The target is a substrate-binding periplasmic protein from Shewanella, and the sequence shown may be only one of its domains. Proteins of this family typically capture small molecules in the periplasm and hand them to a membrane transporter.

Target sequence: MITELIPMILSLAKIEAEILDLPPKRTNNALETGQLDFDIVSPSWFVKQDLGPLFVKSTPIIKIIEYVVTLPENVIQYNDINQIKGKHIGTVRGYLYHDDKDFIRADFTSEQELVKALDKHRVDAIIAGNYPVLYWSTQLGIPVALAAVHSDGDLVFRLRKEHVNLLPAINQAIATLKANGKIDEIVKKYTQTLAS

The binder is a nanobody of 116 residues, numbered straight along the chain.

Starting binder sequence: QVQLQESGGGLVQPGGSLRLSCAASGDVSSINAVGWYRQSPGKQRELVATITIFGLTKHVYSVKGRFTISRENAKNAWYLQMNSLKPEDTGVYYCHAAILGGGNSWGQGTQVTVSS

Here is the predicted structure of the unmutated complex.
């Protein structure tokens, strides 16, 4: 989904960019030092939704909701968000979690590894976005259930502040793709298997 | 709110079959997983089988190969096909729905009795 949406937005904005696949911690370091120009985040992943003084953000692209995610047999317990407190919760190394002072991070390298960790009973619960966790559940054939909401926000471009002049073109490209239904079409394509 | 209604329980001889139904009404689009649970006399309610919105299923060991959970999307209904029934399968069977955003919905239960 994001791998399809982001190039489309950049193309409409007439921005040429190289998209790099870096580990999350290296991405954050590269953004802070200026070696990277942007990434895609949700402000809801940050304490007080504050991206910090080095960055500016676009208008919303799509909604993103992170859940406590479990094997289906554990969903009843974890429909209460307070059940994560003090527990070992599966997380992605280098990702930000606004409340990770309240639980014990069990870090894994990716959302794929989080889903595998549930299946292997290495953790009883993980925190993940609905799109990537449902994708890997389907690809791996591992049933999961979405329990309590962990965060609810919007995905945005997070740009280095020196690139603020690109925001009008990016924001217009997003608005165009919303107005012509293209974002909704792409979201619907990736979520159609969820409705069946 | 989601409301669940079970049906299809009854008395059956060992080796027989039953099909339980769970019909959902209300905010059915908020359901993200459904499970069948059972409660035998003097025991706690236990998972029997579950199905996700993807159609991925899991059955507990004691019913694997005998019971099959399924979904009929057009009717907002879930089923538990129970074959080769044994006296130890006797109990009240409950439908459970996990609700997006947190929450649990339970049906009223349907009695299954396996005896000669």
């Amino acid at each position: 989904m994001i791998t399809e949406l982001i190039p489309m937005i950049l193309s409409l904005a007439k921005i040429e960019a190289e998209i790099l696949d870096l580990p999350p911690k290296r991405t954050n370091n590269a953004l802070e030092t200026g070696q990277l120009d942007f990434d895609i985040v949700s402000p809801s992943w940050f304490v007080k939704q504050d991206l910090g003084p080095l960055f500016v953000k676009s208008t919303p692209i799509i909604k993103i909701i992170e859940y406590v995610v479990t094997l289906p047999e554990n969903v009843i317990q974890y429909n209460d968000i307070n059940q994560i407190k003090g527990k070992h919760i599966g997380t992605v190394r280098g990702y930000l979690y606004h409340d990770d002072k309240d639980f014990i991070r069990a870090d894994f390298t990716s959302e794929q590894e989080l889903v595998k960790a549930l299946d292997k009973h290495r953790v009883d619960a993980i925190i993940a976005g609905n799109y990537p966790v449902l994708y890997w559940s389907t690809q791996l054939g591992i049933p999961v259930a979405l329990a309590a909401v962990h965060s609810d926000g919007d995905l945005v471009f997070r740009l280095r502040k020196e690139h603020v002049n690109l925001l009008p073109a990016i924001n217009q490209a997003i608005a165009t793709l919303k107005a012509n239904g293209k974002i909704d079409e792409i979201v619907k394509k990736y979520t159609q298997t969820l409705a069946s | 709110q989601v409301q669940l209604q079970e049906s299809g329980g009854g008395l059956v001889q060992p080796g027989g079959s039953l099909r339980l139904s769970c019909a959902a009404s209300g905010d059915v689009s908020s359901i993200n997983a459904v499970g069948w649970y059972r409660q035998s006399p003097g025991k706690q309610r236990e998972l029997v089988a579950t199905i996700t919105i993807f159609g991925l299923t899991k059955h507990v060991y004691s019913v694997k190969g005998r019971f099959t959970i399924s979904r009929e999307n057009a009717k907002n209904a879930w089923y538990l096909q129970m074959n080769s029934l044994k006296p130890e399968d006797t109990g009240v069977y409950y439908c459970h729905a996990a609700i997006l955003g947190g929450g649990n919905s339970w049906g009223q239960g349907t009695q299954v009795t396996v005896s000669s």

The structures and binding effects described here are all calculated; none has been tested in the laboratory.

The site on the target is mostly nonpolar. One side is a helix with Pro72, Glu73, Val75, Ile76 and Asn79. Beside it run strands with Tyr67 and Ala145 to Ala148, and further along lie Leu134 and the loop from Gly141 to Val144. Glu73 supplies a negative charge, Asn79 a polar side chain, and the strands expose backbone groups that can hydrogen bond.

In the starting model, the nanobody's CDR2 covers Leu134, the loop and the start of the helix, with Lys58 forming a salt bridge to Glu73. CDR3 lies over the helix and strands, and Asn32 in CDR1 reaches Leu146. Each variant below is built on the best design so far, which at first is this starting binder.

## Leu100→Ile

Leu100, in CDR3, rests against the target's Tyr67 and Leu146. The mutation keeps a nonpolar side chain of the same size but moves its branch closer to the backbone.

The variant ranks lower in predicted binding, so Leu100 stays. The model gives no dependable placement for Ile100, so its contacts can't be read. Perhaps the changed shape suits this version of the interface less well.

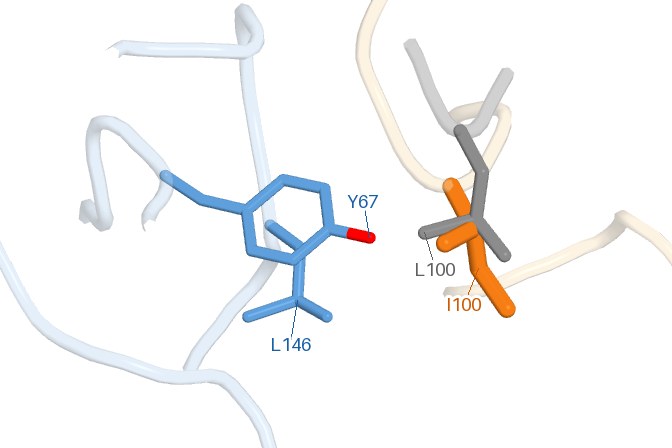
Leu100→Ile beside target residues Tyr67 and Leu146, with the old side chain gray, the new one orange and the target's residues blue. Throughout, dashed lines are the polar contacts of just the one model drawn; the discussion ignores those that don't recur across predictions.

## Gly101→Tyr

Next door, Gly101 only grazes the target's Tyr67, Ala147 and Val149. The mutation puts a large aromatic ring where there was no side chain at all.

Predicted binding ranks far lower, and Gly101 is kept. The modelled complex is no longer reliable enough to show what Tyr101 touches. A likely reason is bulk: the backbone already runs close to the strands here, leaving little room for a ring.

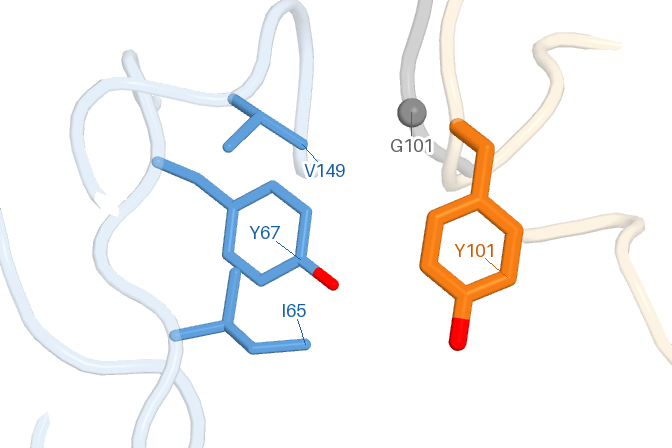
Gly101→Tyr laid onto the earlier design's pose, near target residues Ile65, Tyr67 and Val149.

## Asn32→Phe, Thr50→Ile and Asn104→Met

Three mutations arrive together. The side chain of Asn32 hydrogen bonds to the backbone of Leu146 and also rests on that residue. Thr50 sits against Pro72. Asn104 hydrogen bonds to the backbone of Ile76 and to Asn79, and touches Ile76 as well. All three replacements are nonpolar.

This variant is predicted to rank far lower and is dropped. None of the new side chains has a trustworthy position. Losing polar partners at both Asn32 and Asn104 may contribute, but the trio can't show which mutation matters most.

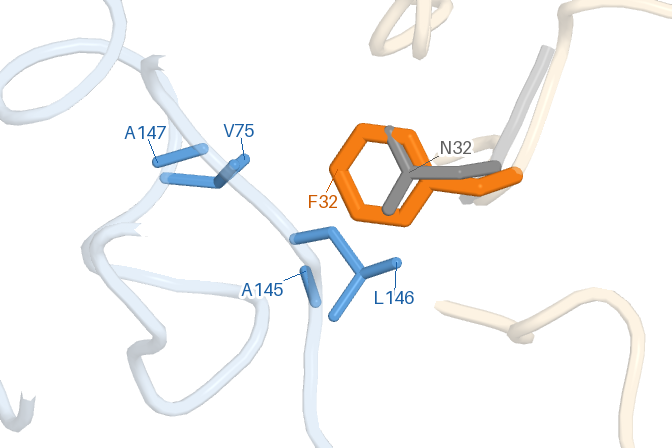
Asn32→Phe laid onto the earlier design's pose, near target residues Val75, Ala145, Leu146 and Ala147.

## Gly103→Tyr

Gly103 uses its backbone to hydrogen bond with the target's Asn79. The mutation adds a large side chain that is both aromatic and polar.

The variant ranks higher in predicted binding, and Tyr103 is carried forward. The backbone bond to Asn79 remains, and no new contact is seen from the ring. The contacts therefore leave the gain unexplained.

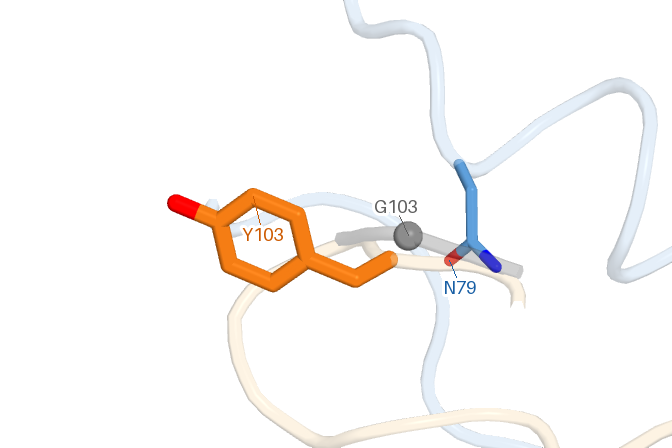
Gly103→Tyr beside target residue Asn79.

## Asn32→Ser

Asn32 still bonds to the backbone of Leu146 and rests on it. Serine is also polar, but shorter.

Far lower is where this variant ranks by prediction, so Asn32 remains. Ser32 has no clear placement in the model. Since serine can also hydrogen bond, polarity alone doesn't account for the drop, and the contacts offer no firm explanation.

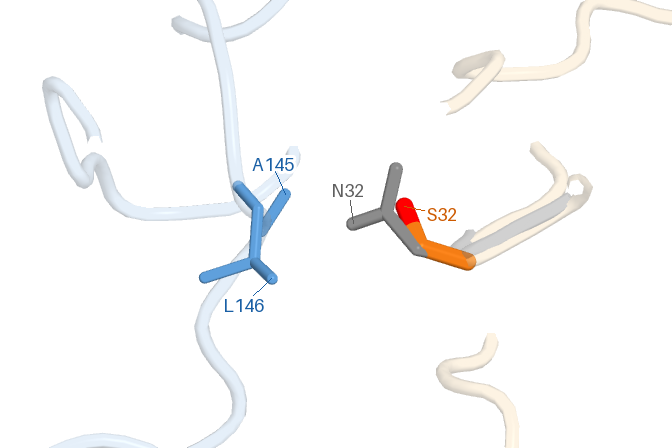
Asn32→Ser laid onto the earlier design's pose, near target residues Ala145 and Leu146.

## Phe54→Val

In CDR2, Phe54 spreads over Leu134, Leu194 and Ala195 of the target. Valine is nonpolar too, but much smaller and without a ring.

With this mutation the design ranks higher in predicted binding, and Val54 joins the best design so far. Val54 keeps Leu134 and gives up the other two residues. Meanwhile, the neighboring Ile53 gains contact with Leu134, and Leu56 with Ile142. The smaller side chain may let its neighbors share this nonpolar patch.

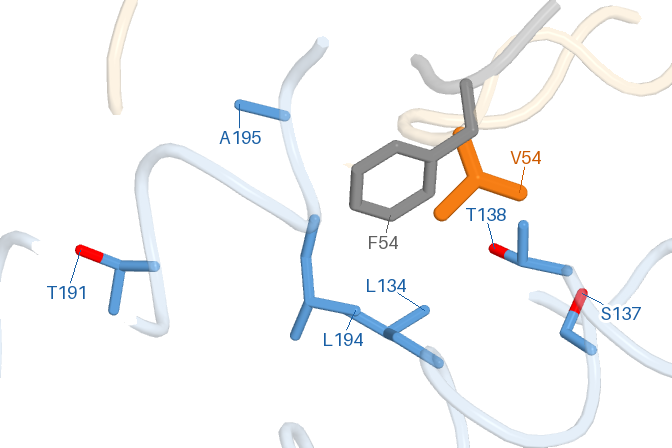
Phe54→Val among target residues Leu134, Ser137, Thr138, Thr191, Leu194 and Ala195.

## Leu100→Ile, on the current design

The mutation at Leu100 returns, now alongside Tyr103 and Val54. Leu100 again contacts Tyr67 and Leu146.

This time the predicted ranking hardly moves, and Leu100 is retained. Ile100 keeps Tyr67 but loses Leu146. Both residues are nonpolar and equal in size, which may be why the swap costs little here; its effect evidently depends on the rest of the binder.

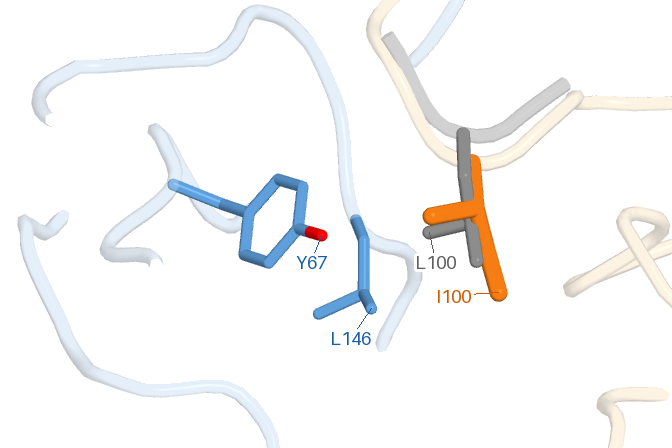
Leu100→Ile in the later design, beside target residues Tyr67 and Leu146.

## Ala33→Val

Ala33, in CDR1, lightly brushes the target's Ala145. Valine is somewhat larger and still nonpolar.

Predicted binding is about level, so Ala33 stays. Val33 makes fuller contact with Ala145, but Lys58 loses its close packing against Glu73, and Asn104 loses its bond to the backbone of Ile76. The local gain may be offset by these losses.

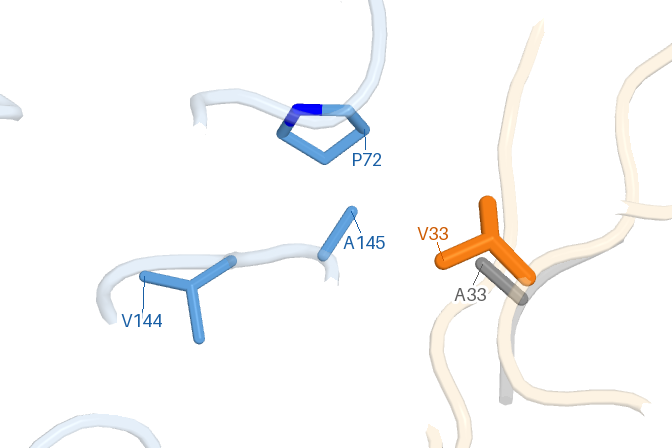
Ala33→Val near target residues Pro72, Val144 and Ala145.

## Ile53→Leu

Ile53 now rests on Leu134. Leucine offers the same size and the same nonpolar character.

The variant ranks roughly equal to the best design so far, which is left unchanged. Leu53 makes only slight contact with Leu134 and Ala195. Similar chemistry probably explains the similar result.

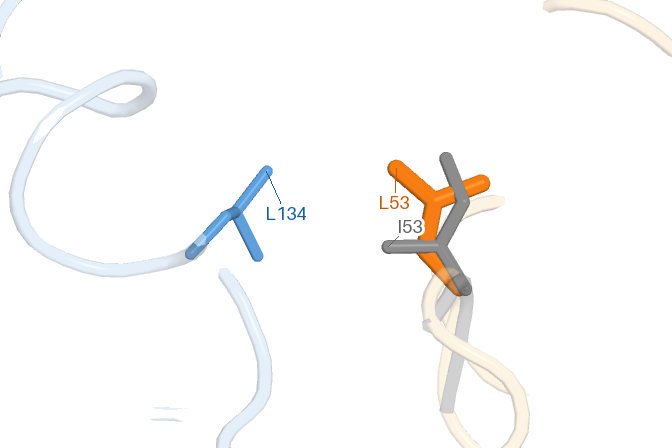
Ile53→Leu beside target residue Leu134.

## Leu56→Ile

Leu56 covers Gly141, Ile142 and Pro143 in the target's loop. Again, one branched nonpolar side chain replaces another.

No meaningful change is predicted, and Leu56 is kept. Ile56 holds Gly141 and Pro143 but not Ile142, and Lys58 packs less closely on Glu73. The loop appears to tolerate either nonpolar shape.

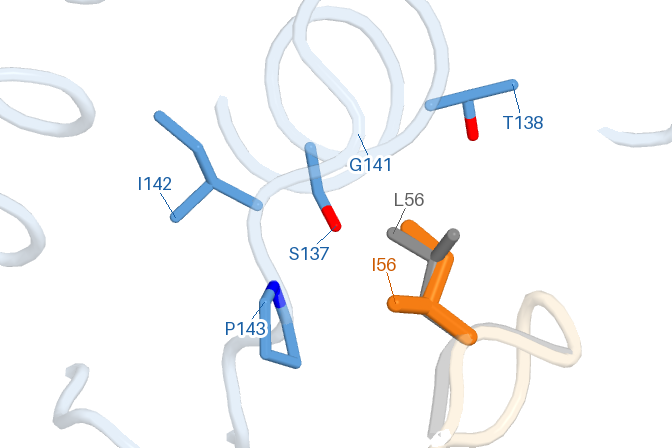
Leu56→Ile near target residues Ser137, Thr138, Gly141, Ile142 and Pro143.

## Thr52→Arg, Leu100→Ile and Gly102→Pro

Thr52 contacts Pro143, and Leu100 contacts Tyr67 and Leu146. Gly102 lies lightly against Asn79, Ala147 and Ala148. The mutations bring in a long, charged side chain, a reshaped nonpolar one and a rigid proline.

Together they rank far lower in predicted binding, and none is adopted. The model can't place the new residues dependably. Leu100→Ile alone was neutral in this same design, so suspicion falls on Arg52, Pro102 or the combination; the charge of arginine may suit the nonpolar surroundings of Pro143 poorly.

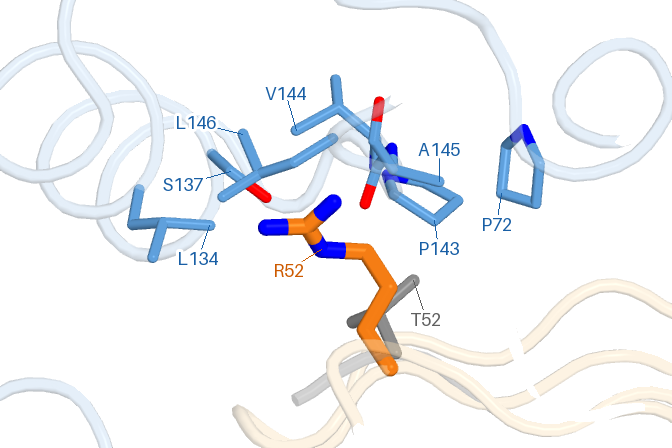
Thr52→Arg laid onto the earlier design's pose, near target residues Pro72, Leu134, Ser137, Pro143, Val144, Ala145 and Leu146.

## Ile53→Phe

Ile53 is changed again, this time from its contact with Leu134 to a larger aromatic side chain.

The predicted ranking stays about where it was, and Ile53 remains. Phe53 shifts its contact to Ala195, while Lys58 packs less closely on Glu73. One nonpolar contact seems to stand in for another.

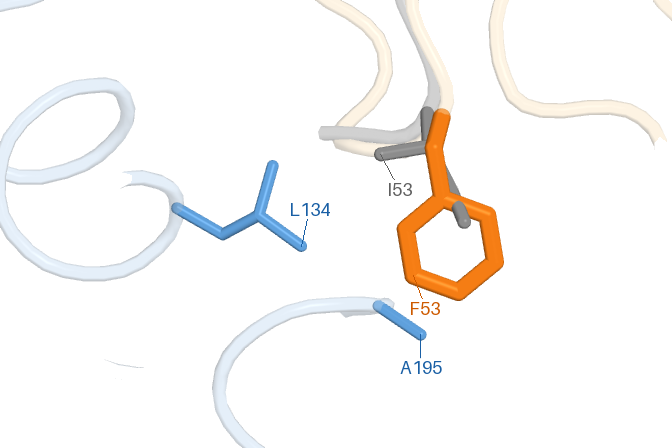
Ile53→Phe beside target residues Leu134 and Ala195.

## Asn104→Leu

Asn104 hydrogen bonds to the backbone of Ile76 and to Asn79, and touches both residues. Leucine is similar in size but can't form side-chain hydrogen bonds.

The two designs rank about equally by prediction, so Asn104 is retained. Leu104 still touches Ile76 and Asn79. The backbone bond to Asn79 passes from Tyr103 to Gly102. Retained nonpolar contact may compensate for the lost polar ones.

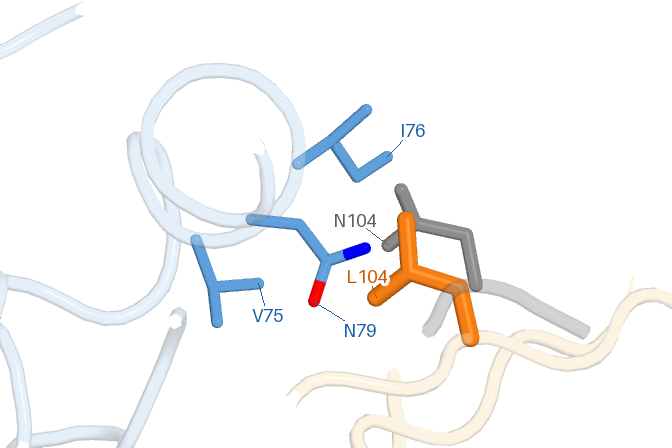
Asn104→Leu near target residues Val75, Ile76 and Asn79.

## Asn32→Ser, Leu100→Ile and Tyr103→Gly

Asn32 bonds to the backbone of Leu146, Leu100 covers Tyr67 and Leu146, and Tyr103 holds Asn79 through its backbone. The last mutation restores the starting residue.

As a set, these mutations rank higher in predicted binding, and all three are carried forward. The replacements keep every one of those contacts. Gly101 gains backbone bonds with Ala147 and Val149, and Gly102 gains one with Ala147, while Asn104 loses some of its contacts. The added backbone bonding may help, but the gain belongs to the set, not to any single mutation.

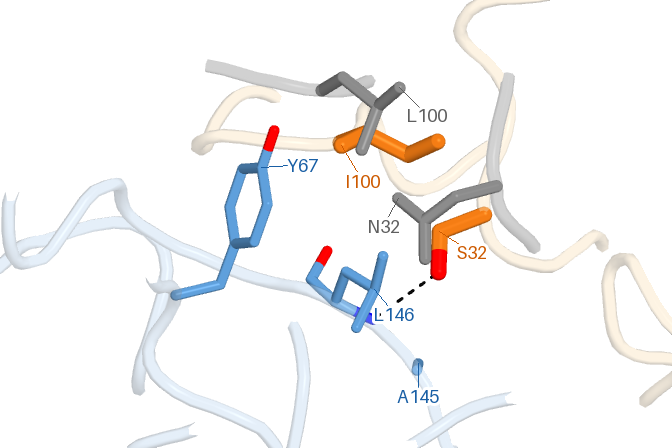
Leu100→Ile and Asn32→Ser near target residues Tyr67, Ala145 and Leu146.

## Ser32→Asn, Ile53→Leu and Val54→Phe

Ser32 bonds to the backbone of Leu146, while Ile53 and Val54 both rest on Leu134. Two of these mutations restore starting residues.

The result ranks far lower in predicted binding, and the best design so far stands. Asn32 makes the same contacts as Ser32, and Phe54 regains Leu194 and Ala195. However, Leu53 has no lasting contact, Leu56 loses Ile142, Ile100 loses Leu146, and Gly101 loses its bond with Ala147. The wider contact of Phe54 may not repay those losses, though the individual effects can't be separated.

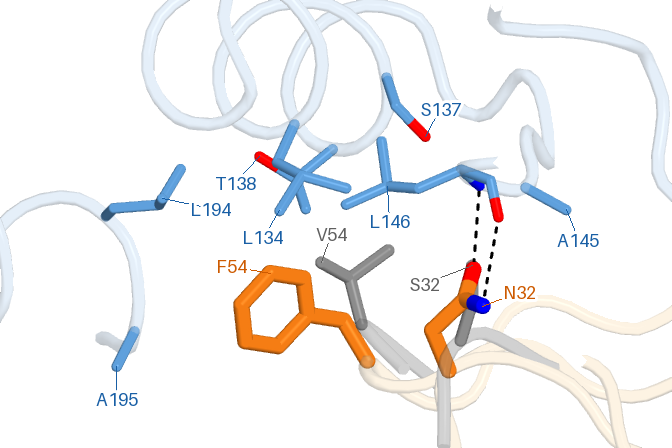
Val54→Phe and Ser32→Asn near target residues Leu134, Ser137, Thr138, Ala145, Leu146, Leu194 and Ala195.

## Thr52→Ile, Gly102→Ala and Gly103→Gln

Thr52 touches Pro143. Gly102 and Gly103 use their backbones to bond with Ala147 and Asn79. All three replacements have larger side chains.

Predicted binding ranks far lower, and the mutations are discarded. No reliable new contacts can be described. Added bulk at the two glycines may disturb their close approach, but Ile52 could also contribute.

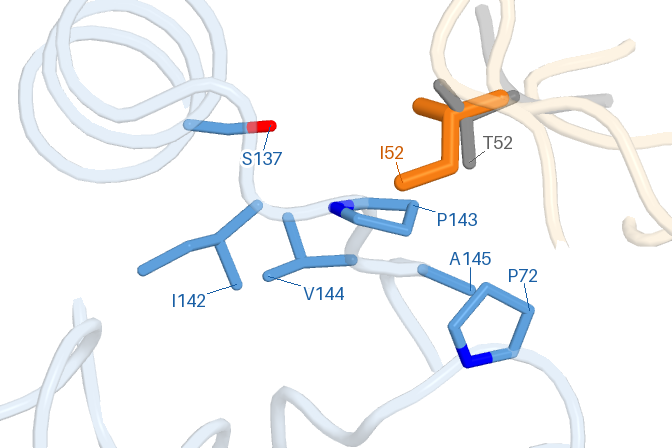
Thr52→Ile laid onto the earlier design's pose, near target residues Pro72, Ser137, Ile142, Pro143, Val144 and Ala145.

## Lys58→His, Ile100→Tyr and Gly103→His

Lys58 pairs its positive charge with Glu73. Ile100 covers Tyr67 and Leu146, and Gly103 bonds to Asn79 through its backbone.

This variant, too, is predicted to rank far lower, and the best design so far is unchanged. The new side chains have no settled positions. Histidine is a weaker source of positive charge than lysine, which may weaken the pairing with Glu73, but the two bulky changes in CDR3 are equally open to blame.

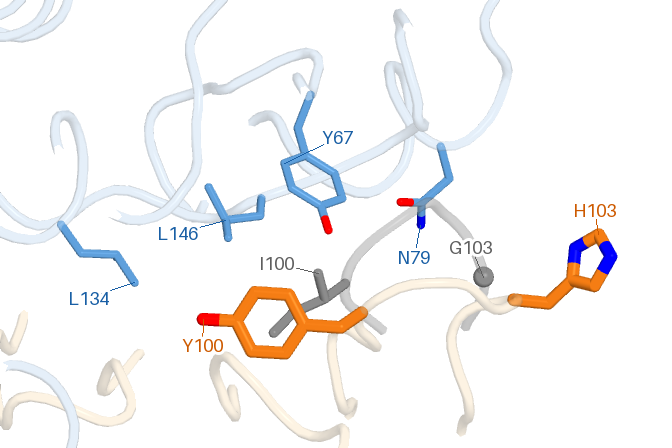
Ile100→Tyr and Gly103→His laid onto the earlier design's pose, near target residues Tyr67, Asn79, Leu134 and Leu146.

## The overall best design

The best design overall is the one that combines Ser32, Ile100 and Gly103 with the earlier Val54. It differs from the starting binder at three positions, Asn32→Ser, Phe54→Val and Leu100→Ile, and is predicted to rank far higher.

Final binder sequence: QVQLQESGGGLVQPGGSLRLSCAASGDVSSISAVGWYRQSPGKQRELVATITIVGLTKHVYSVKGRFTISRENAKNAWYLQMNSLKPEDTGVYYCHAAIIGGGNSWGQGTQVTVSS

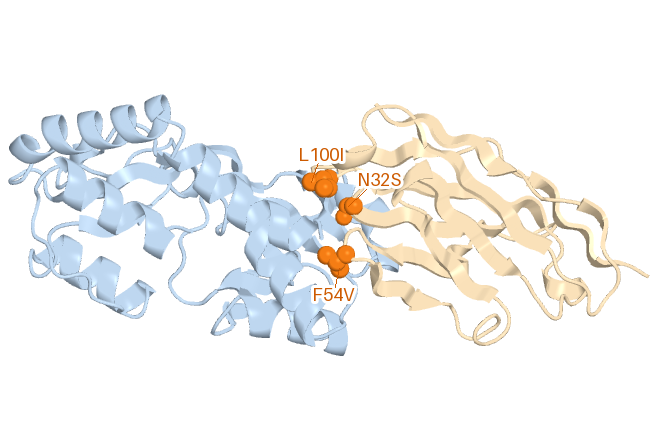
The whole final complex, with the target pale blue, the binder pale orange and the side chains that differ from the start shown as orange spheres.

## What this target wants from a binder

The predictions favor a compact, nonpolar CDR2 against Leu134 and the Gly141 to Pro143 loop. Val54 is preferred to Phe54, while positions 53 and 56 accept more than one nonpolar side chain. Thr52 is best left alone: arginine and isoleucine there appear only in sets that fail badly.

In CDR3, position 100 suits leucine or isoleucine against Tyr67 and Leu146, depending on the rest of the binder. Gly101 should stay small, since tyrosine alone is costly. Gly102 is also best kept, though its replacements were tried only in groups. Position 103 serves through its backbone; glycine works in the best design, and tyrosine helped in an earlier one.

Position 32 calls for a small polar side chain that can reach the backbone of Leu146, but serine's value depends on context. Lys58 is the natural match for Glu73. Asn104 offers polar contacts to the helix, yet leucine can replace it without a clear predicted loss.

Above all, the predictions advise against crowding the glycines beside the strands, and against assuming that a mutation will behave the same way in every background.